# An antibody interface on a Rieske iron-sulfur subunit

The target is the Rieske iron-sulfur subunit of the cytochrome bc1 complex from Streptomycetaceae. Its binding site consists mostly of loops, with a few strand residues. The binder is an antibody Fv with a heavy chain (HC) and a light chain (LC), each numbered sequentially.

Target: MSDHPATRRTVLQSAAVASVACLGLSACGGPKPMPETDLGSPEQVPVGGAKVFPEQRVIVAQPAKGSFKAFSARCTHQGCVVGGNVDSHGVVTCPCHGSRFNTATGAVVQGPADAPLDTVPVRVRGGKLIAGGAQG

Starting design: VH: EVQLVESGAEVKKPGASVKVSCKASGYTFTKYFITWVRQAPGQGLEWMGWILPKIGLTNYAQRLQGRVTMTTDTSTSTAYMELRSLRSDDTAVYYCARRYYSRSPGGGIYLDPWGQGTLVTVSS VL: DIQMTQSPSSLSASVGDRVTITCRASQSVINFFNWYQQKPGKAPKLLISAASNLQSGVPSRFSGSGSGTDFTLTISSLQPDDFATYYCQQLWDGSQTFGQGTKLEIK

Folding the sequences together gives this model.
Amino acid sequence: MSDHPATRRTVLQSAAVASVACLGLSACGGPKPMPETDLGSPEQVPVGGAKVFPEQRVIVAQPAKGSFKAFSARCTHQGCVVGGNVDSHGVVTCPCHGSRFNTATGAVVQGPADAPLDTVPVRVRGGKLIAGGAQG
Amino acid sequence: EVQLVESGAEVKKPGASVKVSCKASGYTFTKYFITWVRQAPGQGLEWMGWILPKIGLTNYAQRLQGRVTMTTDTSTSTAYMELRSLRSDDTAVYYCARRYYSRSPGGGIYLDPWGQGTLVTVSS
Amino acid sequence: DIQMTQSPSSLSASVGDRVTITCRASQSVINFFNWYQQKPGKAPKLLISAASNLQSGVPSRFSGSGSGTDFTLTISSLQPDDFATYYCQQLWDGSQTFGQGTKLEIK
Repeated sequence: MSDHPATRRTVLQSAAVASVACLGLSACGGPKPMPETDLGSPEQVPVGGAKVFPEQRVIVAQPAKGSFKAFSARCTHQGCVVGGNVDSHGVVTCPCHGSRFNTATGAVVQGPADAPLDTVPVRVRGGKLIAGGAQG
Repeated sequence: EVQLVESGAEVKKPGASVKVSCKASGYTFTKYFITWVRQAPGQGLEWMGWILPKIGLTNYAQRLQGRVTMTTDTSTSTAYMELRSLRSDDTAVYYCARRYYSRSPGGGIYLDPWGQGTLVTVSS
Repeated sequence: DIQMTQSPSSLSASVGDRVTITCRASQSVINFFNWYQQKPGKAPKLLISAASNLQSGVPSRFSGSGSGTDFTLTISSLQPDDFATYYCQQLWDGSQTFGQGTKLEIK
């Protein structure tokens, strides 16, 4: 029997190189969550409507009383910040090329954007809207 | 060369309407907003509204809501601004301008180029 | 519509002076904010975009600063070609409102 530590070493090198390092990519190279950010009173967001928070670059919608959703204000076409004008149908228009997004869902209503707005965690804590941080 | 060329000067009576044209060349007309801005003699710039030619989406200054209509003809790359029920204080130079988004670092959004301006005079 | 309040409304200055013009927005516009120069009989000319980005061909004596609600245009050493009217503009909320203008005159 001439099974050699080099053979096991070769197998371990192959497995270590190919599998373990790459499988952690979401932990190593995934998008950075927005830090937790105090947006102030939930009363700023109309029930059945939405508000764009310009400095924090986040949109917060309140589809039903006490139920909040948030999205990045970053247009998915070329990264322009969508403007602060939420129309009567809950739609924002990006000022750069006219992409339009539903603020309740983040869905594209009108191109040239072809992907929804990135979601942002949001919750009410201590009477304040808190955006960002880890999900869950 | 990117250009916006406006129609010629007009003289109108109070109560009439005026329709100013703005012909675009040198870029993809449907890709960018067209903004209308007016300037009364000796006064500052007043934003009137904008239109996105691809879908006809408009937004008008609140002060002009109900009197202004902006349209486009994409087959001729031409934007139009119509102002109705003219009054003497509508006498102004009327500009069209393209709203451009720069991809350059620090670029931003801005109005460039501007048309040469159309003088509309409202007098009895 | 977001209101843009520009100050001063007029200013007399001499060649070589440092000139500062300010503009305040009624709510944050982040950096969706421009400065334009206009000479009599001409369309406005873009000087500065995104609050601080100097446009190509604009002399380096022009600079812009600020974000949010408070913005400043500075001319470090005034030249004869700089006597004009200056306008700020915001493009944040779907409107595209201008300040009232600042007329810069030779002293």

All structures and outcomes here come from computation, not from experiment. Each variant is compared with the working design, the best so far.

## The LC beside target Pro54

The first variant puts serine in place of LC Ile30, which rests against target Pro54. This is expected to help greatly, and it becomes the working design. Serine keeps that contact and adds a hydrogen bond to target Arg57. A small polar group probably suits this charged neighborhood better than a branched hydrocarbon.

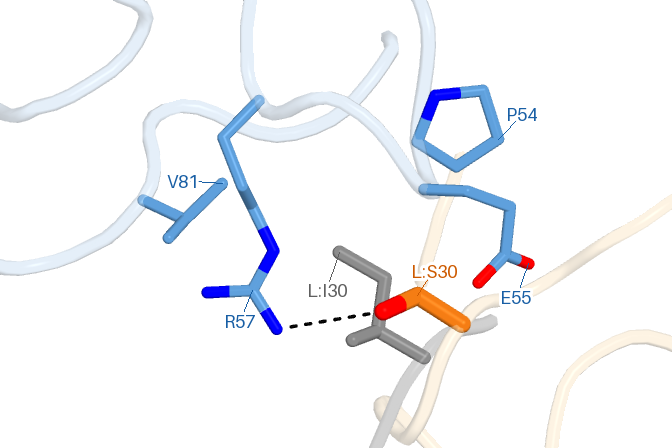
Serine in place of LC Ile30 near target Pro54, Glu55, Arg57 and Val81, with the old side chain gray, the new one orange and the target blue. These views use one predicted model apiece and draw its polar contacts as dashes; only those that persist from model to model count as bonds in the text.

Next, glutamine in place of LC Ser30 accompanies serine in place of LC Asp93, which grazes target Gly84 and Asn85. The pair is expected to hurt badly. No reliable binding arrangement emerges. Glutamine may be too long for serine's niche, but either replacement could be responsible.

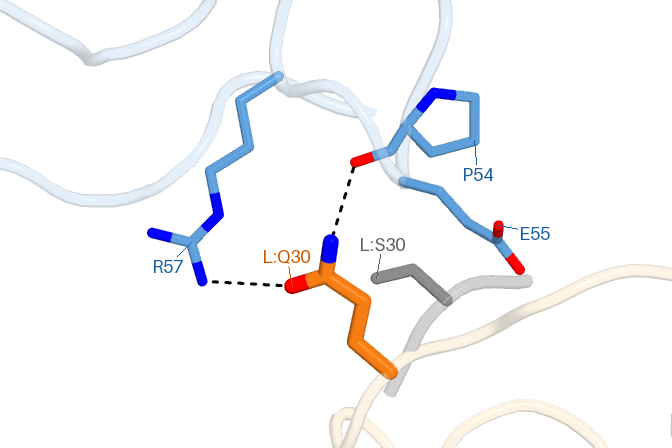
Glutamine in place of LC Ser30, with target Pro54, Glu55 and Arg57.

## Around target Pro95 to Gly98

HC Leu52 lies against target Gly98, and HC Tyr101 against Cys80 and Cys96. With tryptophan in place of Leu52 and leucine in place of Tyr101, binding is expected to suffer greatly. The model cannot place the antibody confidently. Crowding by the large tryptophan is one possibility, though the two effects cannot be separated.

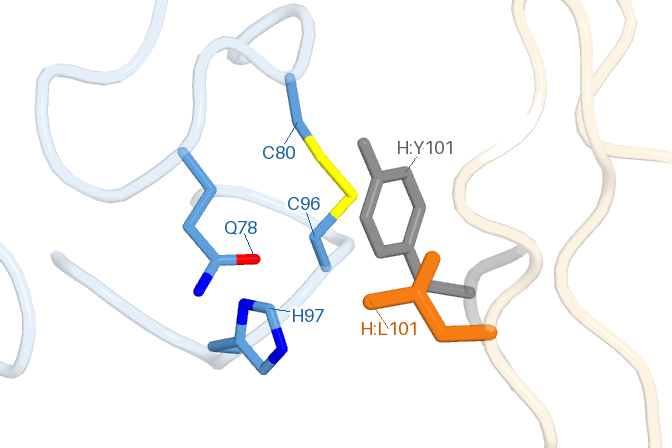
Leucine in place of HC Tyr101, with target Gln78, Cys80, Cys96 and His97.

Another variant has tyrosine in place of HC Trp50, which brushes target Asn85, and leucine in place of HC Arg99, which contacts Pro95. This is expected to hurt severely. The docking becomes uncertain. Leucine's side chain cannot hydrogen-bond to the target backbone as arginine does in the starting design, which may contribute.

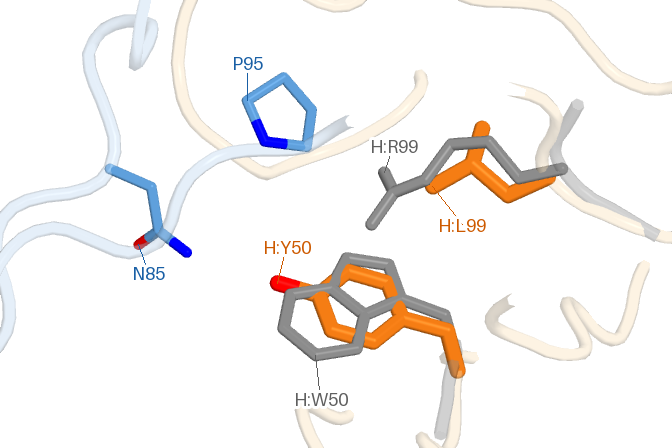
Tyrosine in place of HC Trp50 and leucine in place of HC Arg99, laid onto the earlier pose near target Asn85 and Pro95.

Valine in place of HC Ile109 shortens a side chain touching target Pro95 and Cys96, while alanine in place of LC Ser30 removes the hydroxyl bonded to Arg57. Together they are expected to hurt greatly. No dependable pose remains, perhaps because packing and a hydrogen bond are given up at once.

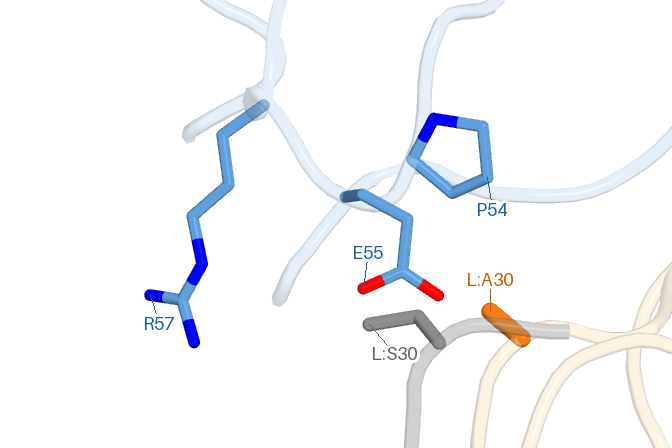
Alanine in place of LC Ser30, with target Pro54, Glu55 and Arg57.

Tyrosine in place of HC Leu52, the contact with target Gly98, is now tested alone. It too is expected to hurt badly. The complex has no convincing pose, suggesting that the ring does not fit these surroundings.

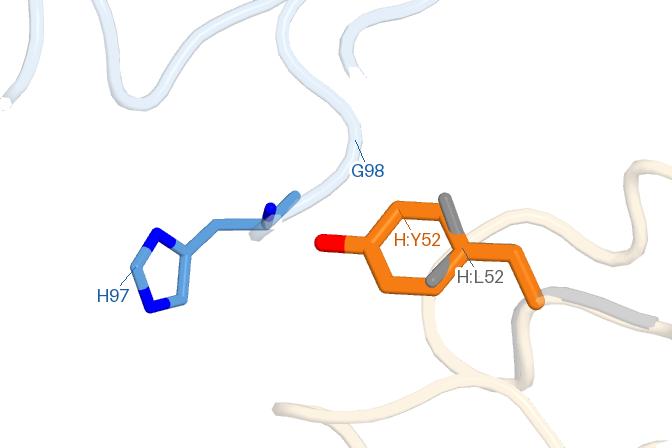
Tyrosine in place of HC Leu52, laid onto the earlier pose near target His97 and Gly98.

The next variant combines tyrosine in place of HC Leu52 with proline in place of HC Phe33, which touches target Pro95 and Gly98. This combination is expected to help, and both replacements enter the working design.

The antibody shifts. HC Pro33 meets target His97, and HC Tyr52 lies against His77, His97 and Pro112. HC Trp50 gains Gly98, HC Ile55 moves from Gln110 to Pro112, and the HC Lys31 backbone hydrogen-bonds to His97. LC Ser28 loses its bond to target Glu55, and LC Ser30 leaves Pro54. Since tyrosine alone is unfavorable, removing the phenylalanine ring probably makes room for it. A replacement's value can depend on its neighbors.

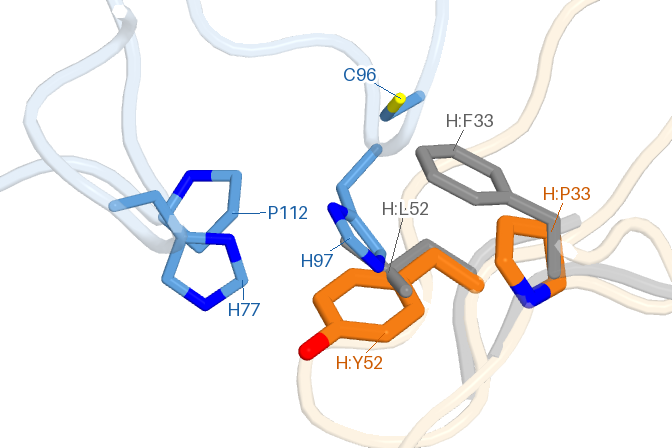
Proline in place of HC Phe33 and tyrosine in place of HC Leu52, with the old binder laid onto the new pose near target His77, Cys96, His97 and Pro112.

HC Tyr101 now touches target Gln78, Cys80, Cys96 and His97, and hydrogen-bonds to Gln78. Phenylalanine in place of Tyr101, with asparagine in place of HC Tyr52, is expected to hurt greatly. Phenylalanine loses only Gln78. Asparagine bonds to the His97 backbone but gives up the ring's packing, and HC Ile55 loses Pro112. That lost packing may matter most, although neither replacement is isolated.

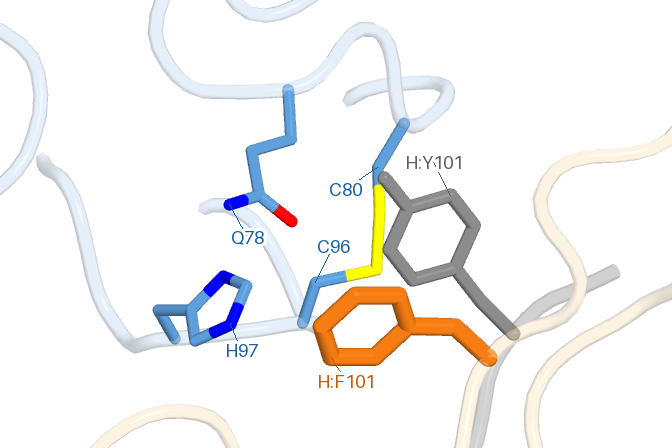
Phenylalanine in place of HC Tyr101, with target Gln78, Cys80, Cys96 and His97.

## The CDR3 loops

LC Gln96 has no lasting contact with the target. Tyrosine in place of Gln96 is expected to hurt. It makes no lasting contact either, and although HC Arg99 gains packing on target Cys96, the contacts do not explain the decline.

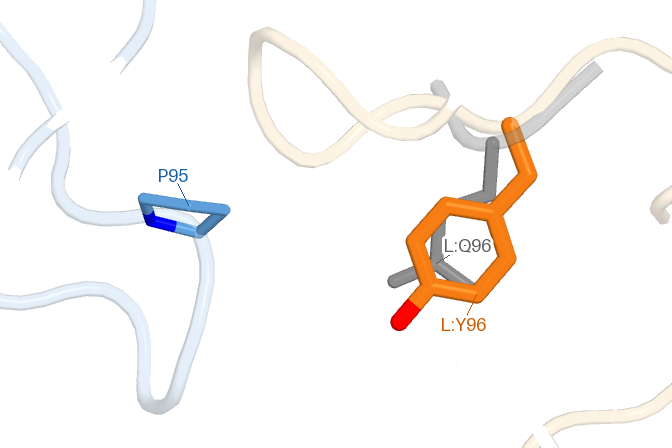
Tyrosine in place of LC Gln96, with target Pro95.

Glutamine in place of HC Arg99, which hydrogen-bonds to the backbone of target Pro95 and Cys96, comes with valine in place of HC Tyr101, the partner of Gln78, Cys80, Cys96 and His97. The pair is expected to help and is carried forward.

Glutamine preserves both backbone bonds without a charge, while valine touches just Cys96 and His97. LC Ser30 regains target Pro54 and LC Asp93 settles against Gly84, whereas HC Lys31 loses its bond to His97 and LC Trp92 leaves Val52. Smaller side chains may let the antibody seat more comfortably, but the credit belongs to the pair.

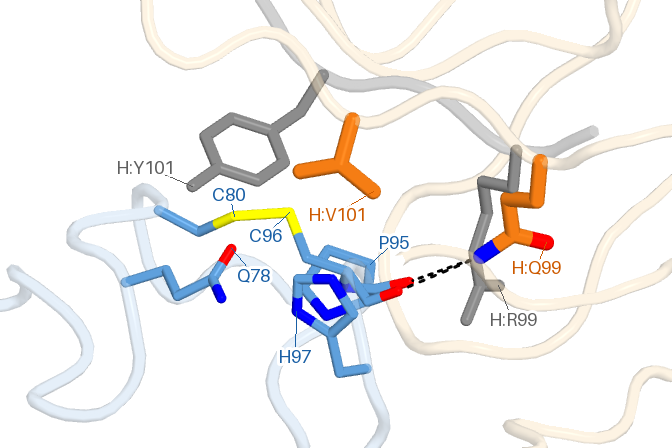
Valine in place of HC Tyr101 and glutamine in place of HC Arg99, with target Gln78, Cys80, Pro95, Cys96 and His97.

## The CDR1 and CDR2 loops

LC Ser30 now touches target Pro54 and hydrogen-bonds to Glu55. Isoleucine in place of Ser30 restores the original residue and is expected to hurt greatly. The Pro54 contact survives, but the hydrogen bond disappears. LC Phe32 also loses target Gly83, and LC Trp92 its bond to Asn85. In both poses, then, a small hydroxyl-bearing residue seems to fit better.

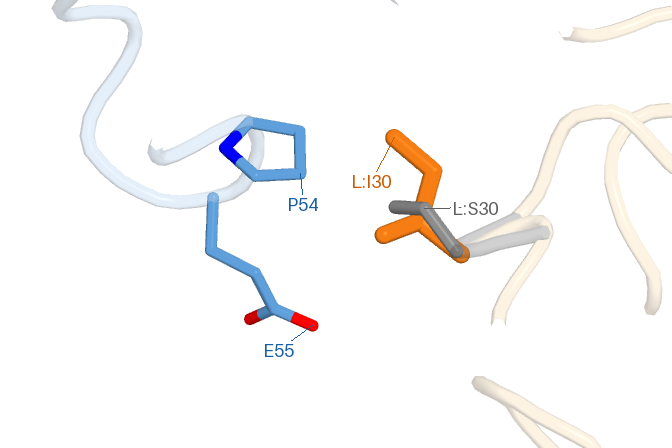
Isoleucine in place of LC Ser30, with target Pro54 and Glu55.

HC Tyr52 covers target His77, His97 and Pro112, while LC Phe32 covers Val81, Gly83 and Pro95. Histidine in place of Tyr52 with tryptophan in place of Phe32 is expected to do severe harm. The model finds no trustworthy arrangement. Histidine may pack too little, or tryptophan may crowd its site.

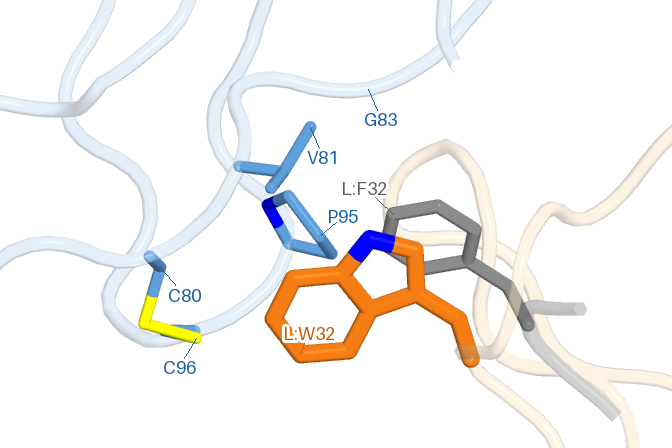
Tryptophan in place of LC Phe32, with target Cys80, Val81, Gly83, Pro95 and Cys96.

Phenylalanine in place of HC Tyr52 removes the hydroxyl from that ring, and lysine in place of HC Arg103 alters a glancing contact with target Gln78. Little change is expected, so the working design stays. Phenylalanine keeps all three of tyrosine's partners, and lysine makes no steady contact. The ring appears to matter more than its hydroxyl.

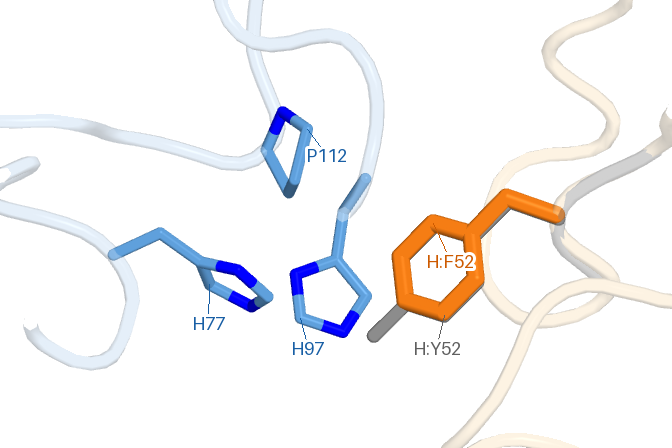
Phenylalanine in place of HC Tyr52, with target His77, His97 and Pro112.

Asparagine in place of HC Tyr52 is next paired with tryptophan in place of HC Ile55, which shares target Pro112 with it. A large loss is expected. Asparagine again bonds to the His97 backbone, and tryptophan keeps Pro112. LC Trp92 regains target Val52, but HC Pro33 and Trp50 lose His97, and HC Leu57 loses Gly98. Both asparagine variants suggest that one hydrogen bond cannot replace the ring's packing, though each carries a second replacement.

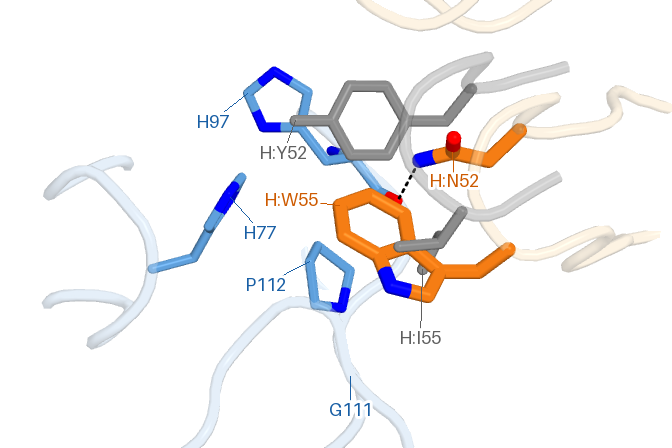
Asparagine in place of HC Tyr52 and tryptophan in place of HC Ile55, with target His77, His97, Gly111 and Pro112.

Arginine in place of HC Lys31, which only skims target His97, is expected to make essentially no difference and is not kept. Arginine skims it too, consistent with a peripheral position.

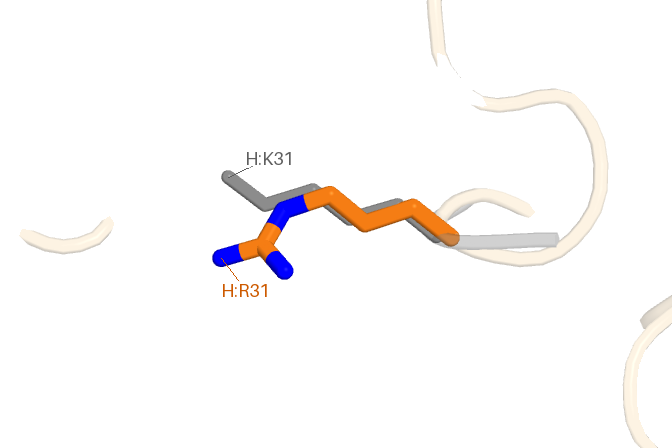
Arginine in place of HC Lys31, with no target residue close enough to be drawn.

## What the target wants

The best design carries HC Pro33, Tyr52, Gln99 and Val101, plus LC Ser30. It is predicted to bind far better than the starting design, with a confidently modelled interface.

Final design: VH: EVQLVESGAEVKKPGASVKVSCKASGYTFTKYPITWVRQAPGQGLEWMGWIYPKIGLTNYAQRLQGRVTMTTDTSTSTAYMELRSLRSDDTAVYYCARQYVSRSPGGGIYLDPWGQGTLVTVSS VL: DIQMTQSPSSLSASVGDRVTITCRASQSVSNFFNWYQQKPGKAPKLLISAASNLQSGVPSRFSGSGSGTDFTLTISSLQPDDFATYYCQQLWDGSQTFGQGTKLEIK

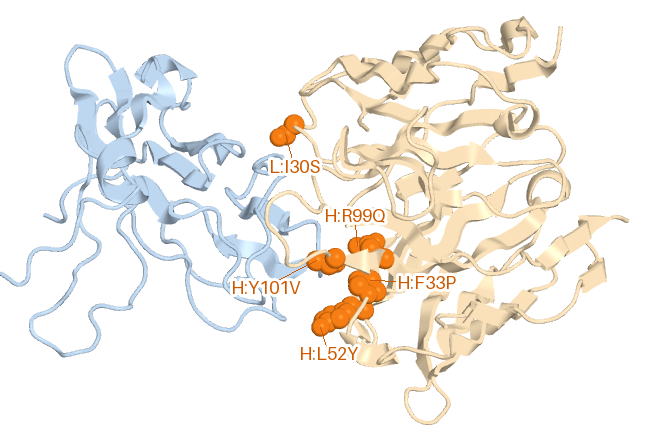
The final complex, with the target pale blue, the binder pale orange and side chains that differ from the start as orange spheres.

Against target His77, His97 and Pro112, the predictions favor tyrosine or phenylalanine at HC 52, with compact proline at HC 33. At the target's Pro95–His97 segment, they favor glutamine at HC 99 for backbone hydrogen bonds, paired with valine at HC 101 and supported by HC Ile109. Beside target Pro54 and Glu55, they favor serine at LC 30.

LC Phe32 and Trp92 cover target Val81, Gly83 and Gly84 between them, with Trp92 hydrogen-bonding to Gly84 and Asn85. Phe32 is changed only in a pair and Trp92 never, so their requirements are less certain.

The predictions argue against isoleucine at LC 30, tyrosine at LC 96, and a large ring at HC 52 while HC Phe33 remains. Less conclusively, they also disfavor smaller polar residues at HC 52.